Substitutions in a nanobody designed against a manganese transport regulator

The target was the manganese transport regulator from Bacillota: MKIYASGEDYLEAILMLQKKNGMVRSIDLARHMEVSKPSVSHAVKTLREGGFLTMDEDYCLHLTEVGREVAEKIYERHRFFTEQLVASGVDLETAEQEACRMEHAISEDSFQKLKEKVHGTD

The starting nanobody, numbered sequentially along its chain, was: QVQLQESGGGLVQPGGSLRLSCAASGRTIDTDVMSWFRQAPGKEREFVATALWYSGRAFYADSVQGRFTVSRDNAKNTVYLQMNSLKPEDTAVYYCAIIDLSGSRGLGFYWGQGTQVTVSS

Every structure and binding effect described here was predicted by computation, and none was measured.

The first mutant changed R to P at position 105, in the binder's CDR3. It ranked better and became the running best. The arginine had reached only the target's Y4. The proline nestled against target S6, G7, Y10, A43 and T46, with a backbone hydrogen bond to H42. Binder G103 gained a backbone bond to target G7, although binder L107 lost packing. A compact ring probably suited this surface and steadied the loop.

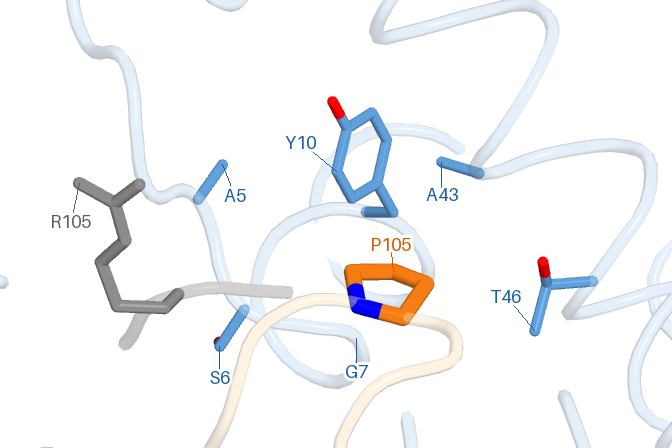
R to P at position 105 near target G7, Y10, A43 and T46, with the old side chain overlaid in gray, the new in orange and target residues in blue. In every panel, a dashed line is a polar contact in that particular model; the description keeps to bonds found in a majority of the models.

The next mutant changed T to I at position 50, L to F at 52, R to K at 57 and S to G at 104. Predicted binding was far weaker. In CDR2, the lysine kept the salt bridge to target E69, and the phenylalanine spread from E69 onto V66 and V70. Binder P105 lost touch with target S6, but the contacts hardly explained such a drop.

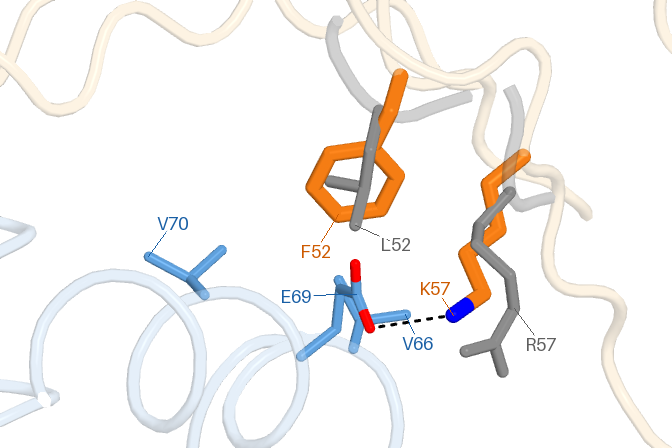
L to F at position 52 and R to K at 57, with target V66, E69 and V70.

Changing V to F at position 33, S to T at 55, A to L at 58 and P to R at 105 ranked far worse. The restored arginine again reached only target Y4, and binder G103 lost its bond to target G7. This reversal of the earlier gain probably contributed, despite a new hydrogen bond from binder T55 to target E69.

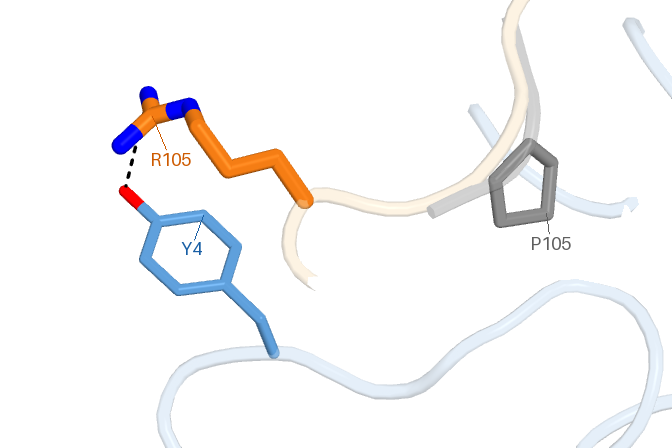
P to R at position 105, overlaid in the new pose, with target Y4.

With F to V at position 59, I to F at 99, S to L at 104 and P to E at 105, the prediction was essentially unchanged. The glutamate held none of the proline's contacts. However, binder F99 covered target G50 as well as F52, and binder W53 reached target E108, so gains elsewhere may have compensated.

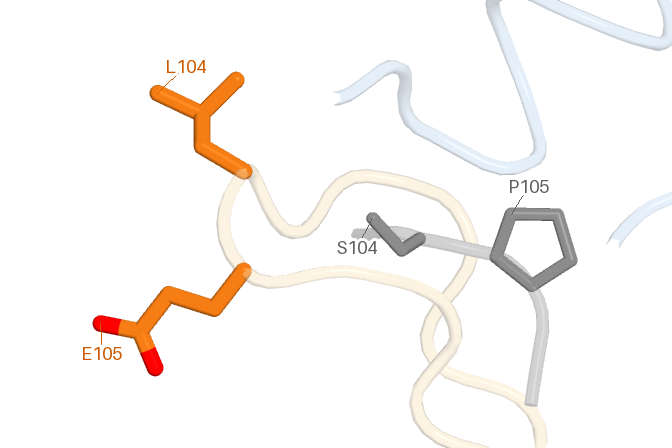
P to E at position 105 and S to L at 104, overlaid in the new pose, with no target residue close enough to draw.

Another mutant combined V to I at position 33, L to R at 101, G to S at 103 and S to Y at 104. It came out far behind in the prediction. Binder L101 had made backbone hydrogen bonds to target G7 and E8 while packing against F52 and V70. Arginine kept only E8, now through a salt bridge, apparently a poor exchange for that nonpolar fit.

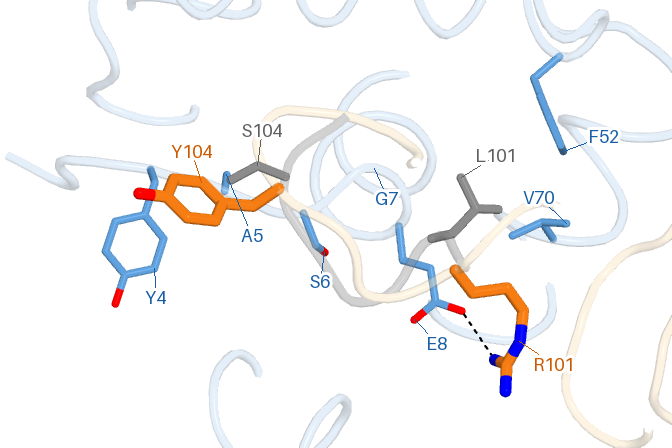
L to R at position 101 and S to Y at 104, with target Y4, G7, E8, F52 and V70.

Together, Y to F at position 54, A to T at 58, G to A at 103 and S to R at 104 were predicted to boost binding, and all were carried forward. Without its hydroxyl, the binder's ring at 54 lost a hydrogen bond to the backbone of target E69, but packed against E69 and V70 as well as K73 and E108. Binder R104 settled against target Y4. Closer packing may have helped, though no substitution was isolated.

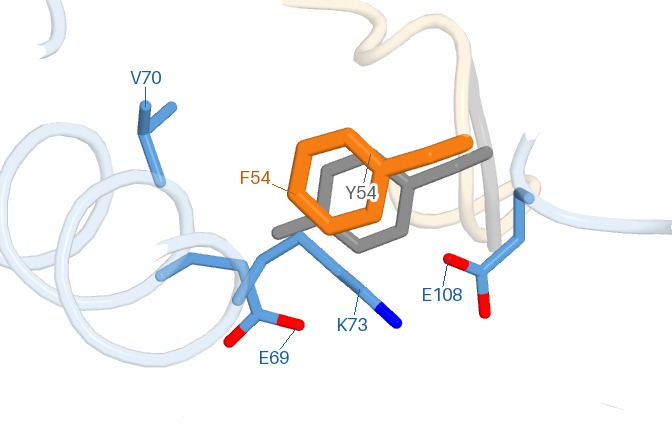
Y to F at position 54, with target E69, V70, K73 and E108.

Predicted affinity decreased sharply with T to R at position 50, S to G at 55, S to I at 102 and G to R at 106. The arginines reached the target's G50 backbone and H42, but the pose shifted. Binder F37 left target G50, while binder L52 and F59 came off target E69. The larger side chains may have pushed the nanobody out of place.

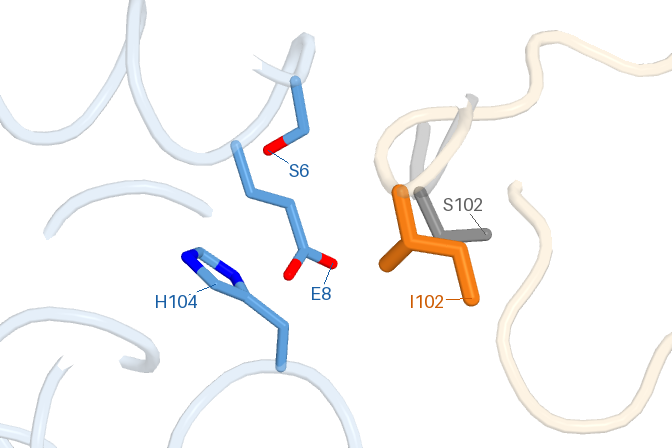
S to I at position 102, with target S6, E8 and H104.

A mutant with L to T at position 52, L to T at 101, P to I at 105 and F to Y at 109 ranked worse. Binder T101 kept the backbone bonds and added a hydrogen bond to target E8, but no longer packed against G7 or L11. Binder T52 only grazed target E69. New polar contacts seemingly could not replace the leucines' packing.

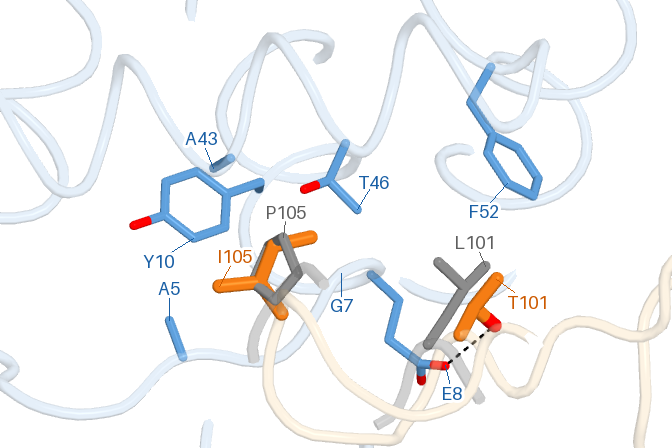
P to I at position 105 and L to T at 101, with target G7, E8, Y10, A43, T46 and F52.

Next came F to Y at position 54, L to K at 101, R to T at 104 and F to W at 109, and predicted binding was much weaker. The complex could not be modelled reliably, so the new contacts were unknown. Putting a charge where leucine had met target L11, F52 and V70 was one plausible cause.

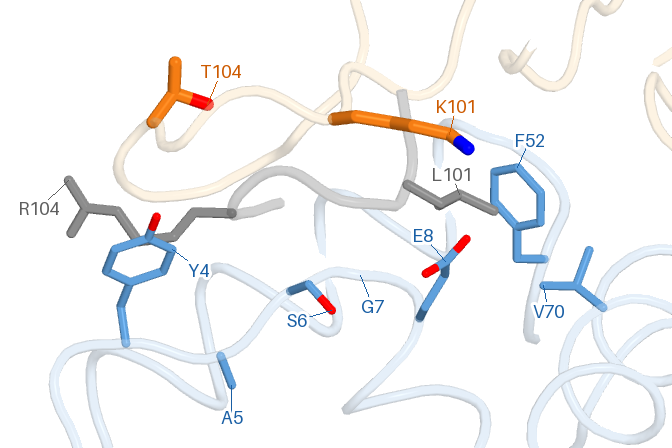
L to K at position 101 and R to T at 104, laid onto the earlier design's pose, with target Y4, E8, F52 and V70.

Substituting L to T at position 101, P to L at 105, G to S at 106 and F to G at 109 ranked far worse. Binder T101 kept its backbone bonds but lost packing on target G7, L11 and V70. Glycine at 109 gave up the ring's contacts with target T46 and F52. Both changes removed nonpolar surface, which probably mattered.

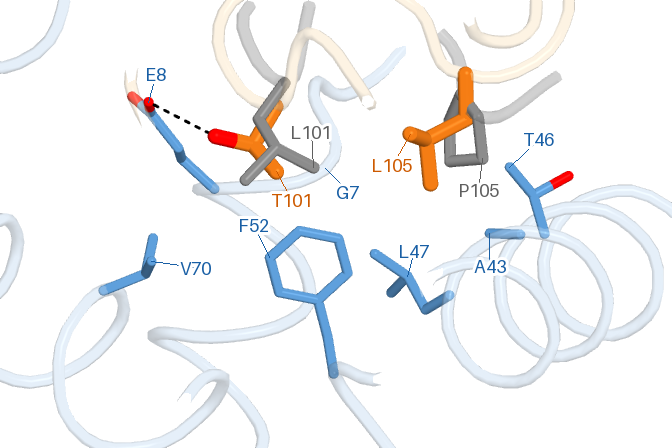
L to T at position 101 and P to L at 105, with target E8, A43, T46, F52 and V70.

The combination of V to T at position 33, L to S at 101, P to Y at 105 and G to S at 106 was predicted to diminish binding greatly. No trustworthy pose emerged. Binder V33 and L101 had both rested on target F52, and polar replacements would be expected to suit that ring poorly.

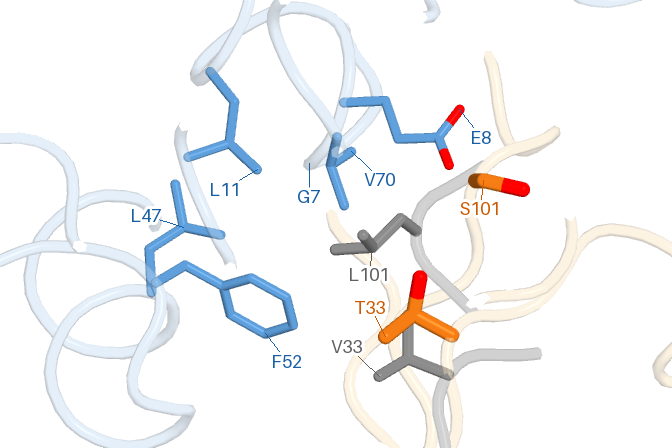
L to S at position 101 and V to T at 33, with target L11, F52 and V70.

After V to A at position 33, S to N at 55, R to Y at 104 and F to I at 109, the ranking stayed about level. Binder N55 gained a hydrogen bond to target E69, and binder Y104 still packed against target Y4. The smaller residues at 33 and 109 drew back from target F52, so gains and losses may have cancelled.

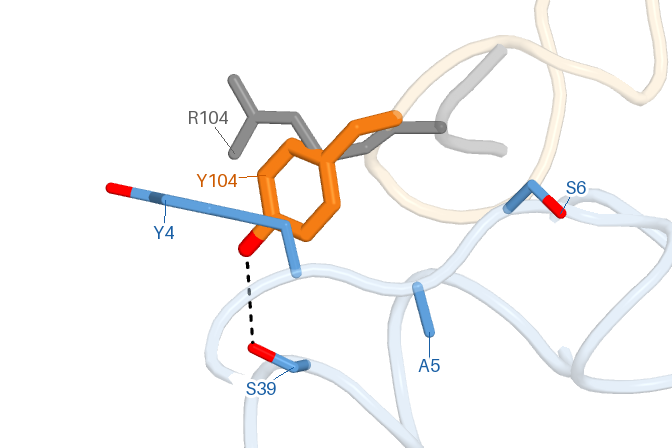
R to Y at position 104, with target Y4, A5 and S6.

On its own, S to K at position 102 left predicted affinity about the same. The serine had only brushed target S6 and E8, whereas lysine formed a salt bridge with E8. Such pairs often gain little, because both charges must give up water.

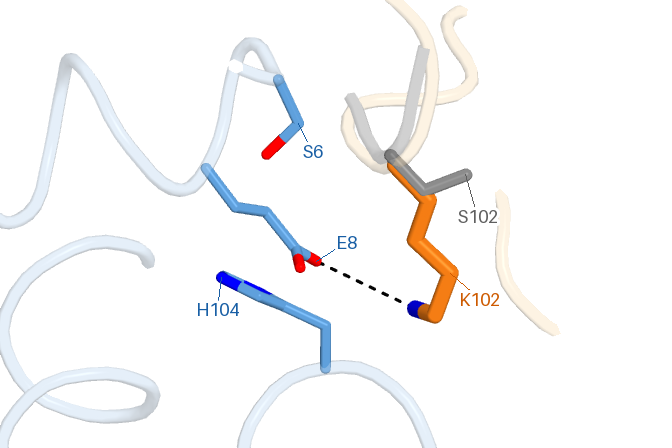
S to K at position 102, with target S6, E8 and H104.

The single substitution G to E at position 108 came out behind in the prediction. Glycine had made no lasting contact. Glutamate hydrogen-bonded to target H42, and binder R104 gained a salt bridge to target D9. But binder L101 and A103 lost packing and a backbone bond, respectively, at target G7, suggesting a costly rearrangement of CDR3.

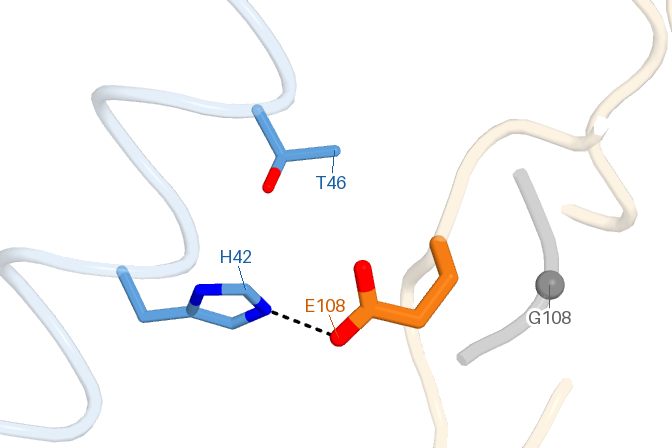
G to E at position 108, overlaid in the new pose, with target H42 and T46.

With L to A at position 52, R to K at 57, S to G at 102 and G to A at 106, predicted binding was weaker. Binder A106 made backbone bonds to target A5 and G7, while binder A103 lost its own to G7. In CDR2, both new residues gave up packing against target E69, which may have cost more than the surviving salt bridge could cover.

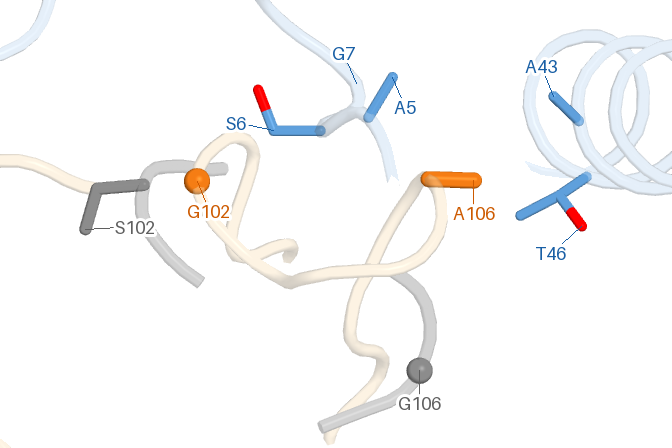
G to A at position 106 and S to G at 102, overlaid in the new pose, with target A5, G7, A43 and T46.

A mutant carrying T to V at position 50, S to Y at 55, F to L at 59 and I to V at 99 ranked worse. The substitutions at 50, 59 and 99 preserved their contacts. Binder Y55, however, reached target E8, V70 and K73, while binder F54 left target E69 and V70. The tyrosine may have displaced its neighbor.

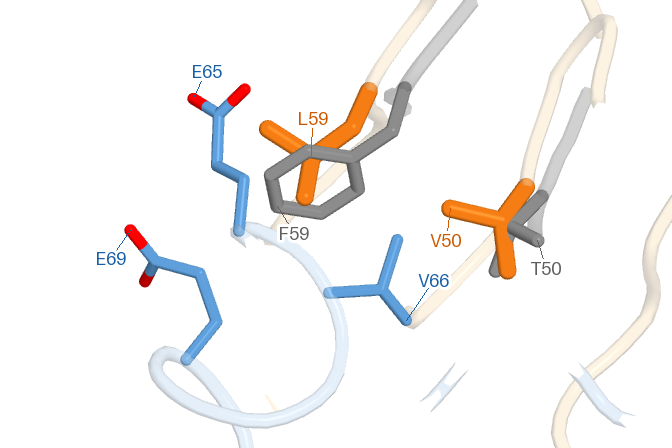
F to L at position 59 and T to V at 50, with target E65, V66 and E69.

Predicted affinity increased with S to N at position 55, L to G at 107, G to S at 108 and F to I at 109, making this the running best. Binder N55 hydrogen-bonded to target E69, and binder I109 packed against target T46 and E49. CDR3 rearranged, with A103 and P105 losing their hold on target G7, while binder R104 bonded to the target's Y4 backbone and paired with D9. Since N55 and I109 had appeared earlier without net benefit, the changes at 107 and 108 may have helped the loop settle.

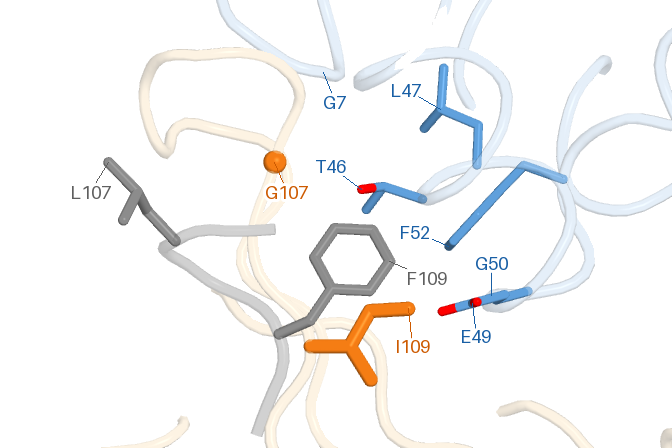
F to I at position 109 and L to G at 107, with target G7, T46 and E49.

Changing V to F at position 33, F to Y at 54, N to T at 55 and I to F at 109 ranked far worse. Binder F33 moved from target F52 to V70, and binder L101 lost target L11, possibly through crowding. Binder Y54 traded packing on target E69 and E108 for a hydrogen bond to E8, and binder T55 lacked the asparagine's bond to E69.

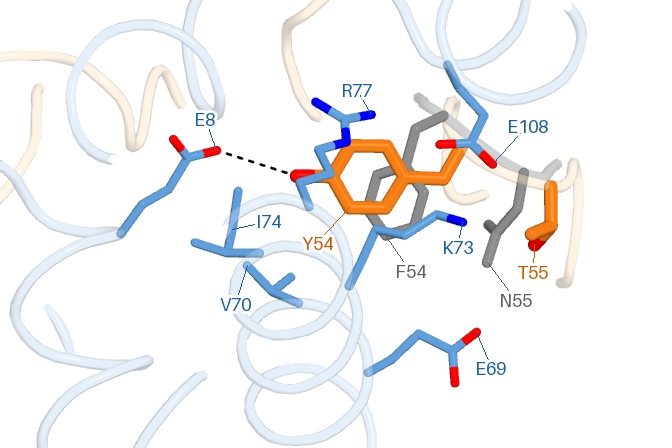
F to Y at position 54 and N to T at 55, with target E8, E69, V70, K73 and E108.

The best design overall added N55, G107, S108 and I109 to the earlier F54, T58, A103, R104 and P105. It ranked far better than the start, with a confidently predicted interface: QVQLQESGGGLVQPGGSLRLSCAASGRTIDTDVMSWFRQAPGKEREFVATALWFNGRTFYADSVQGRFTVSRDNAKNTVYLQMNSLKPEDTAVYYCAIIDLSARPGGSIYWGQGTQVTVSS

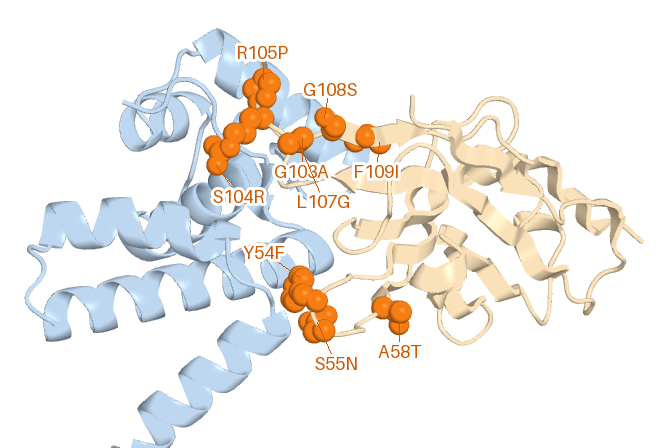
The whole final complex, with the target pale blue, the binder pale orange and side chains that differ from the start as orange spheres.

For this target, the predictions favored a nonpolar core. Binder L101 packed against target L11, F52 and V70 and made backbone bonds to G7 and E8, with binder V33 and I99 also covering target F52. Along the target helix from E65 to K73, they favored a small T50, hydrophobic L52, F54 and F59, and polar N55 and R57 directed at target E69. In CDR3, they favored R104 near target D9, I109 against target T46, and proline at 105, although that ring ended up touching only target Y4.

The predictions argued against glutamate at binder position 108 and, less firmly because other substitutions came along, against polar or charged residues at 101, phenylalanine at 33, larger side chains at 50 and a return to tyrosine at 54. Extra hydrogen bonds and salt bridges were rarely enough to improve predicted binding when existing packing was lost.